An antibody that binds this acyltransferase from Gammaproteobacteria has to solve a mixed chemical problem. The site is built from loops and short strands, with hydrocarbon side chains lying among acids, bases and exposed peptide groups. Covering the nonpolar parts releases water, but any polar group buried along the way needs a new partner.

Target sequence: MSNVTIYSETSITVGDNTLLGAGVKIWDTDFHSLDAKIRMTPGDRGVSAAISIGKNCFIGAGSMILKGVSIGDNAVIGAGSVVAKDVPDNEVWAGNPCRFIKKICP

Starting antibody Fv: VH: QVQLQQSGTELKKPGASVKISCKATGYTYSNDIDEWIKQRPGHGLEWIGEILPLLGITNYNENFKGKATFTANTSSNTVYMQLSSLTSEDSAVYYCAREVNTVDIGYWGQGTLVTVSA VL: DIVMTQSQKFMSTSVGDRVSVTCKASQNIFNFLAWYQEKPGQSPKTLIYSASKRFSGVPDRFTGSASGTDFTLTITNVQSEDLAEYFCQQGVTVPGTFGGGTKLEIK

This is the structural model for those sequences.
């Protein structure tokens, strides 16, 4: 796993046998508030929400997984994708932002 | 509940531009994707494109590239669509909409009527 | 682009009836199909997403179903407030294309 970045403020779980491509970024936070006025305060915090990645997934190289996303078992994320929403079990998703491509037949 | 409040009716001359706002209220900030849709009288609905405000990612229907430009102000939970070089073909009601699942629209703005006349 | 066809542009029914609005996709869209309701003078509202799931607050007299590329919105016990235009939309490819709409009249 070269250059994979995982930064957790709440919770990030990755199921067994899941492969993370090089340069994958998994961040369960926005890091900072998107409100500019709040960003200028000492109490500045981004919104955080747990990430769950299932078993036997393949997360393509250079992909980014945003806060609060659940990725189901056996899912495949194409390289260079931005995953902003949940991905069901047994599906291939790709793109920026990530969209359904096809079902995987078990 | 999410509510999408759009800016009011616009009357424009050919060649001008217009900027329509869409402000979301009723929830905390999220990864949501917003879409823009055109409805002309007697015509169906036409997808203009989408924006992920969190990262500033935009995708446009090929038919609207160069016509529509999306921007966002995340501090105010507001997205914008600018239409350039207006013609009579741009006279329509424009909706902003917010996705609730993958690409499924859950919430619609009230619509903004744009009328282009000499 | 995926073409969404609503072959019935106008339908007429009575209060208490059962009516079905149909939508056909030009290719496989799996369950990525939504139904919208546009009442006169109002913006569209989401009725059905993922082909068969009711959106929050939608009465259970509205149901969505699918068979291959044929999609159906069924309204049972039709009410006078169901006077509207109904649109389908596919969500599997960009651009997300809409059906031409079906106007339901209550008579």
């Amino acid at each position: 796993m070269s250059n994979v970045t995982i930064y957790s403020e709440t919770s990030i779980t990755v199921g067994d046998n899941t492969l993370l491509g090089a340069g994958v970024k998994i961040w369960d936070t926005d890091f900072h508030s998107l409100d500019a006025k709040i960003r200028m305060t000492p109490g500045d915090r981004g919104v955080s929400a747990a990430i769950s990645i299932g078993k036997n997934c393949f997360i393509g190289a250079g992909s980014m997984i945003l806060k609060g996303v659940s990725i189901g078992d056996n899912a495949v994320i194409g390289a260079g994708s931005v995953v902003a929403k949940d991905v069901p079990d047994n599906e291939v998703w790709a793109g920026n932002p990530c969209r359904f491509i096809k079902k995987i037949c078990p | 509940q999410v509510q999408l409040q759009q800016s009011g009716t616009e009357l424009k001359k050919p060649g001008a531009s217009v900027k329509i706002s869409c402000k979301a209220t009723g929830y905390t900030y999220s990864n949501d994707i917003d879409e823009w849709i055109k409805q002309r009288p007697g015509h169906g609905l036409e997808w203009i494109g989408e924006i992920l405000p969190l990262l500033g990612i935009t995708n446009y229907n090929e038919n609207f590239k160069g016509k529509a430009t999306f921007t966002a102000n995340t501090s105010s939970n507001t997205v914008y669509m600018q239409l350039s070089s207006l013609t009579s073909e741009d006279s329509a009601v424009y909706y902003c909409a917010r996705e609730v699942n993958t690409v499924d629209i859950g919430y619609w703005g009230q619509g903004t009527l744009v009328t282009v006349s000499a | 682009d995926i073409v969404m066809t609503q072959s019935q542009k106008f339908m007429s029914t009575s209060v208490g009836d059962r009516v079905s609005v149909t939508c056909k996709a030009s290719q496989n869209i799996f369950n990525f199909l939504a139904w919208y309701q546009e009442k006169p003078g109002q913006s569209p509202k989401t009725l059905i997403y993922s082909a068969s799931k009711r959106f929050s607050g939608v009465p259970d007299r509205f149901t969505g179903s699918a068979s291959g590329t044929d999609f159906t919105l069924t309204i049972t016990n039709v009410q006078s407030e169901d006077l509207a235009e109904y649109f389908c939309q596919q969500g599997v490819t960009v651009p997300g294309t809409f059906g031409g709409g079906t106007k339901l009249e209550i008579k």

The structures and binding effects described here all came from computation, and are at best reasonable estimates of things never measured. The prefixes H: and L: mark the antibody's heavy and light chains, each numbered sequentially, and residues without a prefix belong to the target. Each trial was compared with the parent sequence, the best design up to that point.

The first trial was H:p.Asn31Ser + L:p.Phe30Leu. In CDR-H1, H:Asn31 lay against Leu66 and Ala84 and hydrogen-bonded to Lys67 and the backbones of Lys67 and Ala84. In CDR-L1, L:Phe30 rested on Phe100 and Lys103. After these changes, predicted affinity was far lower. No reliable pose emerged, so the cause was uncertain, although serine is shorter than asparagine and leucine lacks an aromatic face.

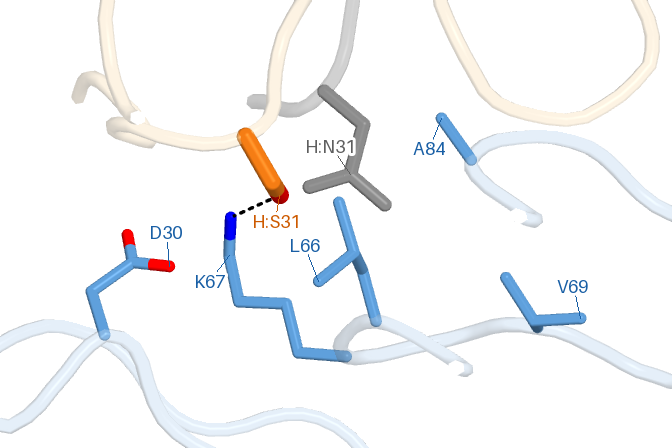
H:p.Asn31Ser near Leu66, Lys67 and Ala84, with the old side chain gray, the new one orange and target residues blue. These views use one predicted model apiece and draw its polar contacts as dashes; the text follows the consensus of the predictions, so the two can differ.

The second trial, L:p.Phe30Tyr + L:p.Phe32His, altered two CDR-L1 rings that touched Phe100, the first also reaching Lys103. The model suggested higher affinity, and the variant became the parent sequence. L:Tyr30 preserved the old contacts, while L:His32 stayed on Phe100 and added a hydrogen bond to Glu91. A ring with a polar edge probably suited this boundary between an aromatic side chain and an acid.

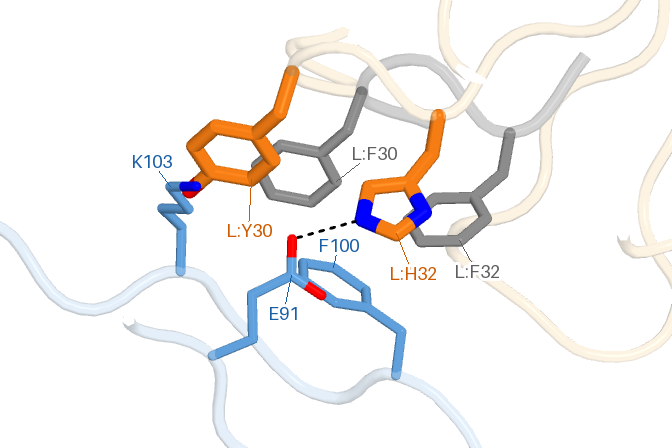
L:p.Phe30Tyr + L:p.Phe32His with Glu91, Phe100 and Lys103.

In H:p.Ile33Leu + H:p.Leu54Tyr, the original residues met Pro97 and the pair Leu34 and Leu66, respectively. The variant was predicted to bind more weakly than the parent sequence. H:Leu33 still reached Pro97, but H:Tyr54 kept only Leu34, and nearby CDR-H2 contacts with Val82 and Asn96 disappeared. The larger ring may have displaced that loop.

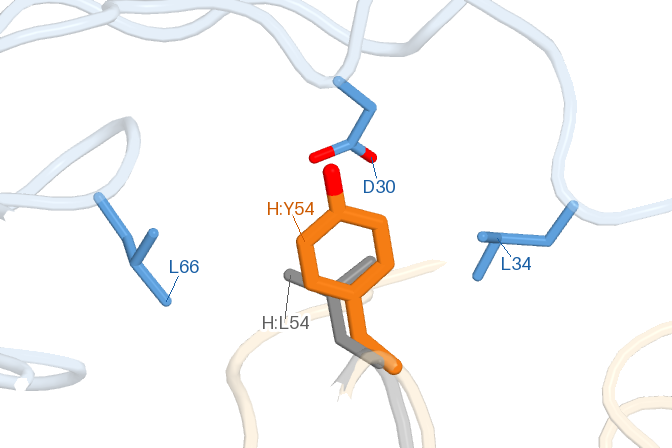
H:p.Leu54Tyr with Asp30, Leu34 and Leu66.

L:p.Tyr30Gln + L:p.His32Met replaced both rings on Phe100, including the one bonded to Glu91. The computed effect was reduced binding. L:Gln30 hydrogen-bonded to the backbones of Ile101 and Lys103, and both new residues touched Phe100, but the Glu91 bond was gone. Flexible chains were perhaps poor substitutes for flat, rigid rings.

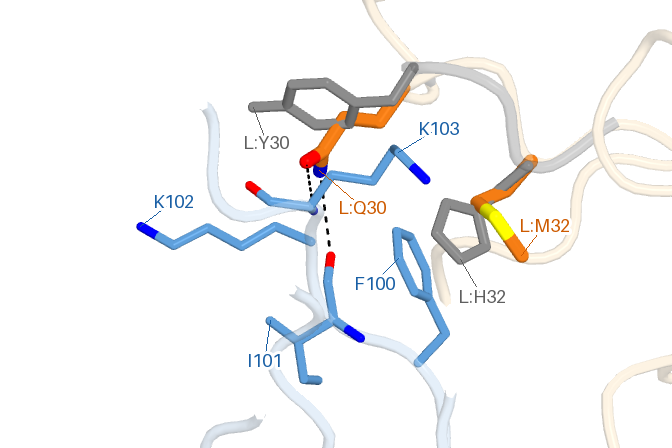
L:p.Tyr30Gln + L:p.His32Met with Phe100, Ile101 and Lys103, the old binder laid onto the new pose.

H:p.Asn101Asp + L:p.Tyr30Lys placed charges at a CDR-H3 position touching Asp86 and at the tyrosine covering Phe100 and Lys103. Predicted binding deteriorated. L:Lys30 formed a salt bridge with Glu91, but H:Asp101, despite a backbone hydrogen bond to Asp86, brought one carboxylate close to another. That repulsion, or the missing ring, may have outweighed the new ion pair.

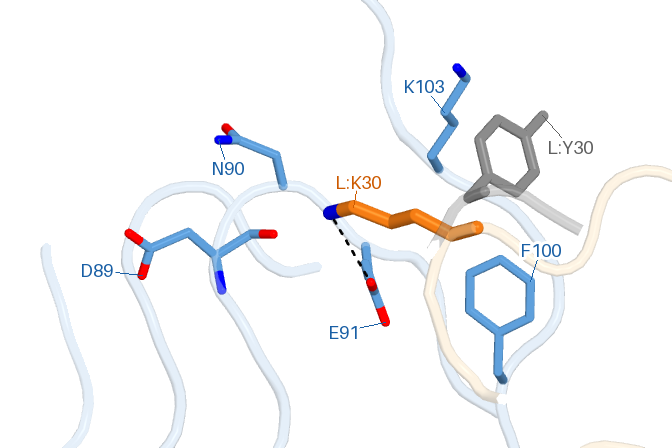
L:p.Tyr30Lys with Glu91, Phe100 and Lys103.

Next came H:p.Ser30Tyr + L:p.His32Tyr. The serine hydrogen-bonded to Asp30 and Lys67 and touched Leu34, while the histidine linked Glu91 and Phe100. Afterwards, predicted affinity was about the same, and the parent sequence was retained. H:Tyr30 traded its predecessor's hydrogen bonds for a place against Leu34, Val47 and Lys67. L:Tyr32 reproduced the histidine's contacts, suggesting that either polar ring could serve.

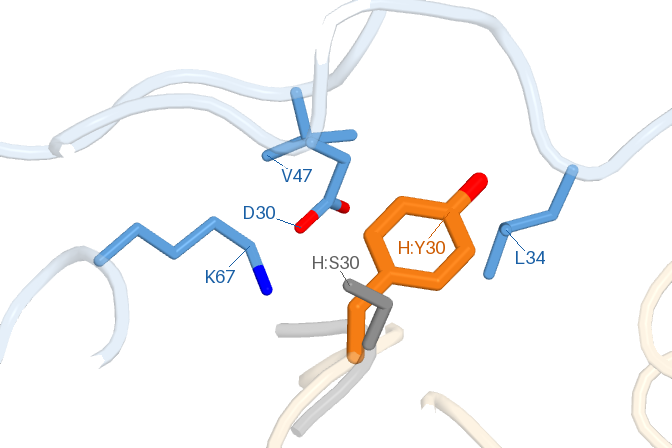
H:p.Ser30Tyr with Asp30, Leu34, Val47 and Lys67.

H:p.Ile33Ala + H:p.Thr102His shortened the side chain on Pro97 and enlarged one resting on Asp86. The model put affinity far below that of the parent sequence. It offered no trustworthy pose, so a cavity over the proline and crowding at the aspartate remained conjectures.

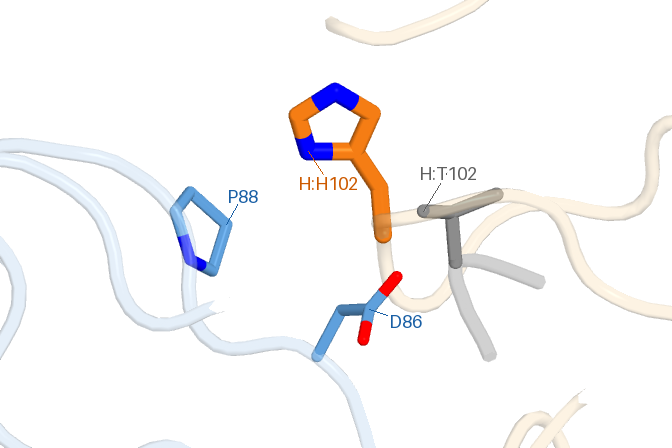
H:p.Thr102His with Asp86 and Pro88.

H:p.Leu52Tyr + L:p.His32Trp enlarged a CDR-H2 leucine that grazed Val82, Ala84 and Pro97, together with the histidine at Glu91 and Phe100. The variant was expected to bind far more weakly, and its position on the target could not be settled. Either ring might have been too bulky, since a lightly touching residue need not have spare room around it.

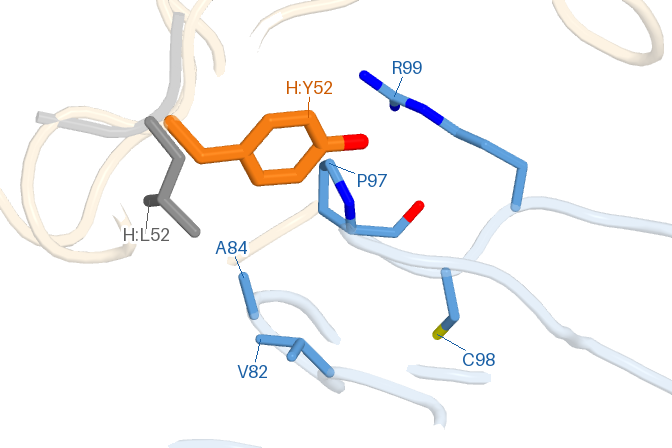
H:p.Leu52Tyr with Val82, Ala84 and Pro97, the variant laid onto the earlier design's pose.

H:p.Ser30Lys + L:p.Val92Ala exchanged the serine bonded to Asp30 and Lys67 and trimmed a CDR-L3 valine on Phe100. The prediction was enhanced binding, and both changes were carried forward. H:Lys30 only brushed Lys67, L:Ala92 still met Phe100, and H:Tyr29 gained contact with Val47. These contacts did not readily explain the gain, although the serine's hydrogen bonds were evidently not essential.

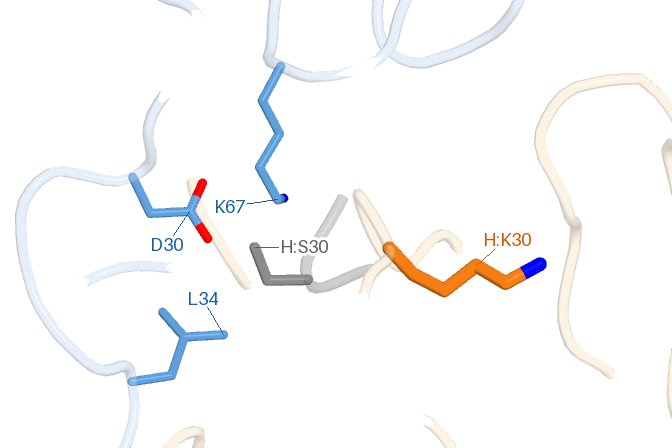
H:p.Ser30Lys with Asp30, Leu34 and Lys67.

H:p.Lys30Asp + H:p.Val100Thr concerned residues in only glancing contact with Lys67 and Lys85, respectively. Modelled binding improved, giving a new parent sequence. H:Asp30 hydrogen-bonded to Lys67 through its own backbone, while H:Thr100 remained marginal. Replacing a positive charge with a negative one near Lys67 may have helped, though no salt bridge appeared and the threonine's share was unknown.

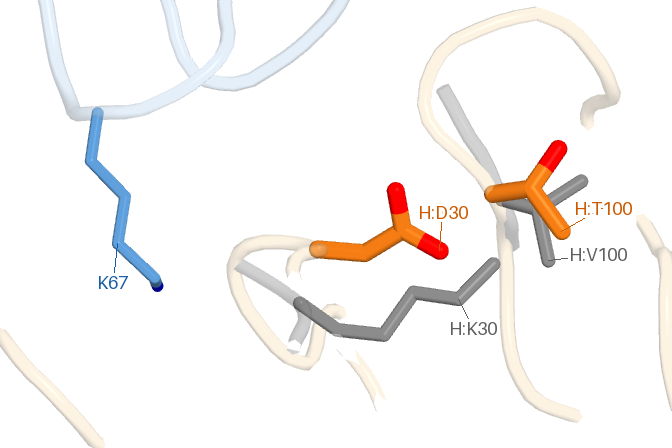
H:p.Lys30Asp + H:p.Val100Thr with Lys67.

H:p.Asn31Asp + H:p.Glu99Gln turned the amide bonded to Lys67 and Ala84 into an acid, and did the reverse to a CDR-H3 glutamate paired with Lys85 and Arg99. After the exchange, computed affinity was far lower. H:Asp31 gained a salt bridge to Lys67 but lost the hydrogen bonds to the target backbone, plausibly because a carboxylate cannot donate them. Neutral H:Gln99 scarcely reached either basic residue, which may have been just as costly.

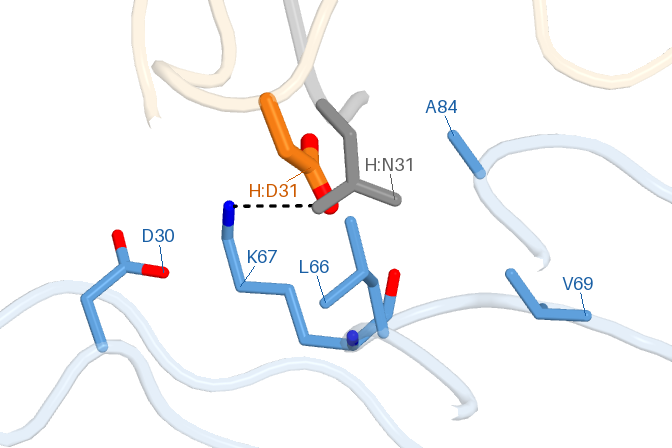
H:p.Asn31Asp with Leu66, Lys67 and Ala84.

H:p.Asn31Tyr + L:p.Gly91Met replaced the same asparagine and a CDR-L3 glycine at the edge of Phe100. The model suggested a large fall in affinity. H:Tyr31 touched Leu66 without any of the amide's hydrogen bonds, L:Met91 found no lasting partner, and H:Leu55 left Leu66. The added bulk apparently could not stand in for well-placed polar bonds.

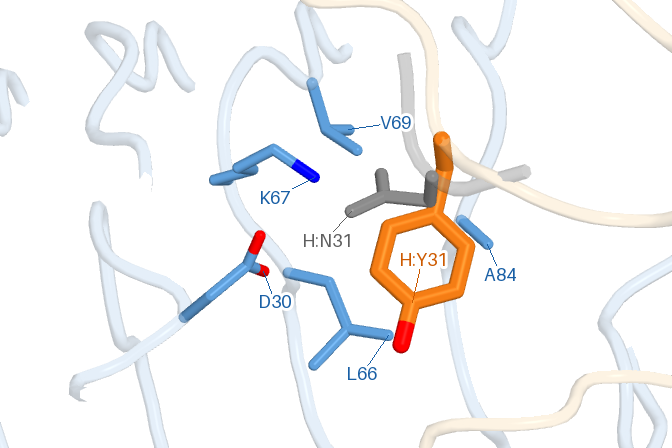
H:p.Asn31Tyr with Leu66, Lys67 and Ala84.

H:p.Asp32Val + H:p.Asp104Gln removed two acids, one skimming Leu34 and the other forming a salt bridge with Lys85. Variant and parent sequence were predicted to bind about equally, and the parent sequence stayed. H:Val32 made no persistent contact and H:Gln104 hardly met Lys85. That salt bridge seemed dispensable, perhaps because H:Glu99 was also available to the lysine.

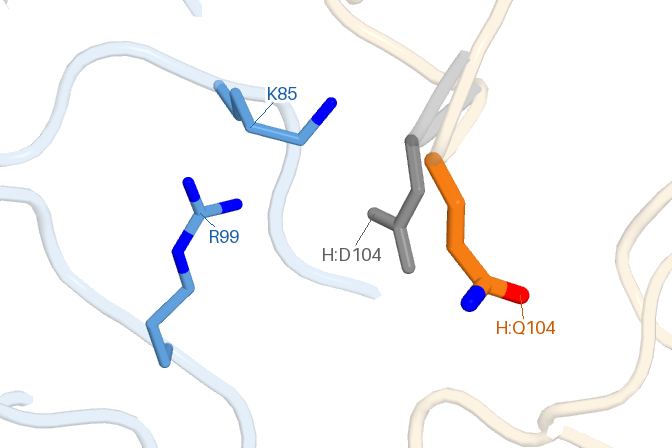
H:p.Asp104Gln with Lys85 and Arg99.

H:p.Ile33Val + L:p.Val94Ile took a carbon from the residue on Pro97 and added one to a CDR-L3 residue just reaching Arg99. The predicted result was reduced binding. L:Ile94 settled against Arg99, but H:Val33 lost Pro97. With the leucine and alanine variants also faring worse, the proline appeared to favor both the length and the branching of isoleucine.

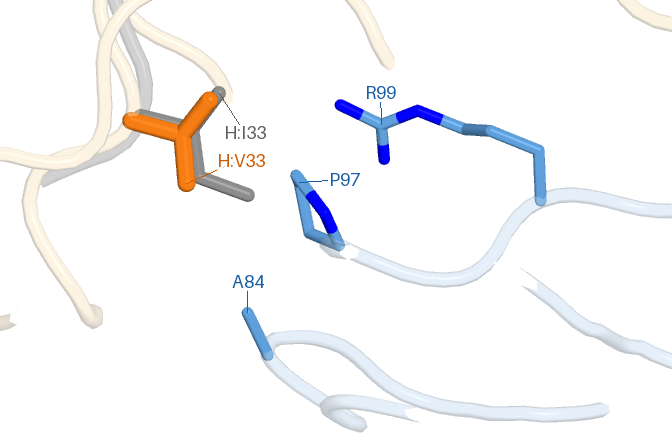
H:p.Ile33Val with Ala84, Pro97 and Arg99.

H:p.Asn59Thr + H:p.Asn101Lys altered two asparagines. The first, in CDR-H2, hydrogen-bonded to the Asn96 backbone, while the second by now bonded to the backbones of Gly68 and Asp86 and touched Lys85. Binding deteriorated in the model. H:Lys101 kept those bonds and added a salt bridge to Asp86, whereas H:Thr59 lost its bond. The shorter threonine was the likelier cause, although the lysine was not tested alone.

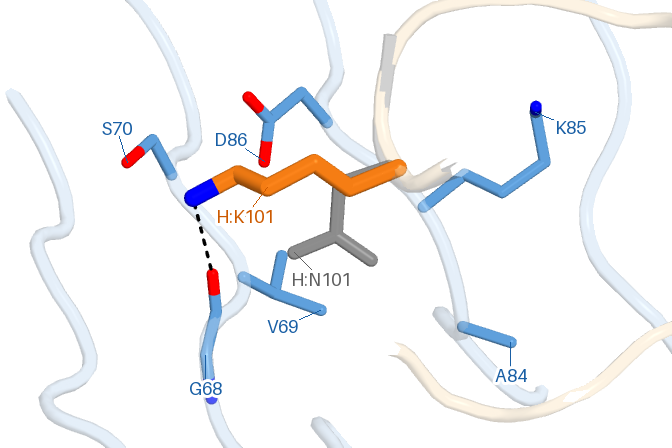
H:p.Asn101Lys with Gly68, Lys85 and Asp86.

H:p.Asn59Leu + H:p.Thr100Glu again replaced the partner of the Asn96 backbone, along with the threonine on the fringe of Lys85. Predicted affinity was far lower. H:Leu59 only grazed Pro97 and Arg99, H:Glu100 found no steady partner, and the nonpolar contacts of CDR-H2 were rearranged. Leucine approximates asparagine in size but its side chain cannot hydrogen-bond, which again pointed to a need for the amide.

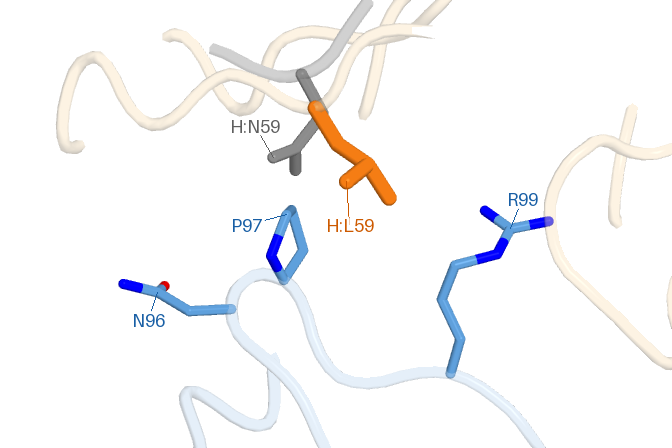
H:p.Asn59Leu with Asn96, Pro97 and Arg99.

H:p.Asn31Gly + H:p.Asp32Glu deleted the side chain bonded to Lys67 and Ala84 and lengthened the neighboring acid, which lay loosely by Leu34. The model left affinity lower than before. H:Gly31 made no stable contact, while H:Glu32 reached Ala84 and paired with Lys67, at the price of approaching the target's Asp30. The glutamate may have partly compensated for the missing asparagine.

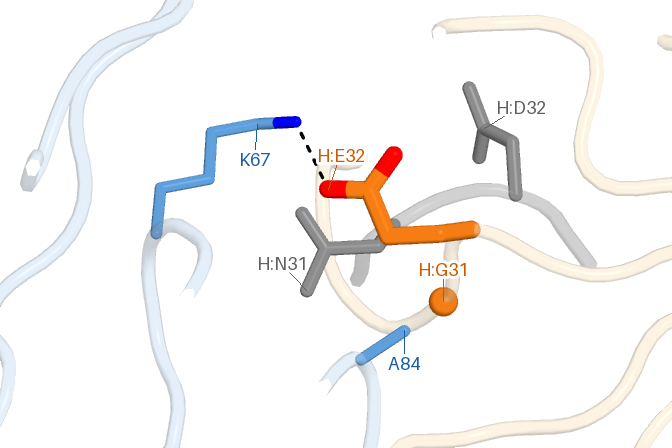
H:p.Asn31Gly + H:p.Asp32Glu with Lys67 and Ala84, the old binder laid onto the new pose.

H:p.Asn101Gly + L:p.His32Phe removed the side chain beside Gly68, Lys85 and Asp86 and restored the original ring where histidine met Glu91 and Phe100. The variant was predicted to bind far more weakly. H:Gly101 lost its hydrogen bonds, including the one made by its backbone, possibly because glycine loosened the loop. L:Phe32 lay against Trp93 and Phe100 but could not bond to Glu91, so both changes plausibly contributed.

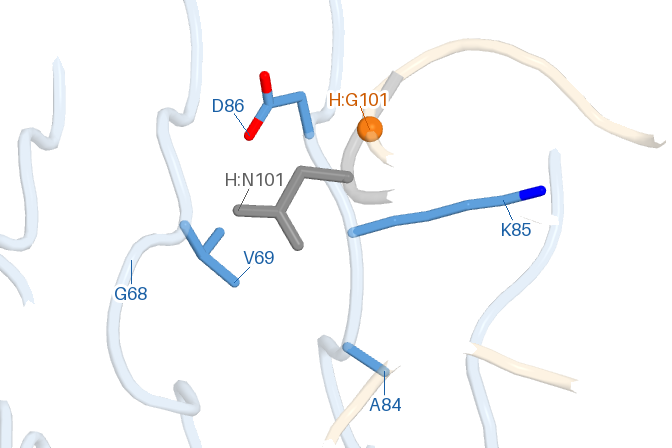
H:p.Asn101Gly with Gly68, Lys85 and Asp86.

The best design overall came from the tenth trial and differed from the start by H:p.Ser30Asp + H:p.Val100Thr + L:p.Phe30Tyr + L:p.Phe32His + L:p.Val92Ala. It was predicted to bind far better than the starting antibody, with a confidently modelled interface.

Final antibody Fv: VH: QVQLQQSGTELKKPGASVKISCKATGYTYDNDIDEWIKQRPGHGLEWIGEILPLLGITNYNENFKGKATFTANTSSNTVYMQLSSLTSEDSAVYYCARETNTVDIGYWGQGTLVTVSA VL: DIVMTQSQKFMSTSVGDRVSVTCKASQNIYNHLAWYQEKPGQSPKTLIYSASKRFSGVPDRFTGSASGTDFTLTITNVQSEDLAEYFCQQGATVPGTFGGGTKLEIK

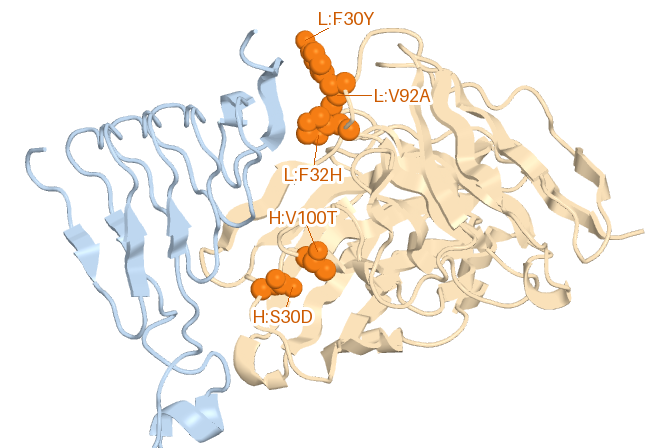
The whole final complex, with the target pale blue, the binder pale orange and side chains that differ from the start as orange spheres.

Because changes always came in pairs, the preferences of individual positions were inferences. Within that limit, the predictions favored asparagine where the target exposed its backbone: H:Asn31 at Lys67 and Ala84, H:Asn59 at Asn96, and H:Asn101 at Gly68 and Asp86. They favored aliphatic residues on the nonpolar surface, with H:Ile33 on Pro97, leucines at H:52 and H:54, and the unvaried H:Leu55 and H:Ile57 around Val82. The acids H:Glu99 and H:Glu50 met Arg99, the former also pairing with Lys85, while the framework residues H:Thr74 and H:Ser75 held the Leu34 backbone. Of these four, only H:Glu99 was varied.

Around Phe100, the predictions favored tyrosine at L:30, a small residue at L:92, and histidine or tyrosine at L:32 to hydrogen-bond with Glu91. H:30 accepted varied side chains, with aspartate in the best design, and H:32 and H:104 tolerated the loss of their charges. The predictions disfavored enlarging the CDR-H2 leucines, shortening H:Ile33, placing an acid against Asp86, and giving up a hydrogen bond to the target backbone or an aromatic ring, even when the variant gained a salt bridge.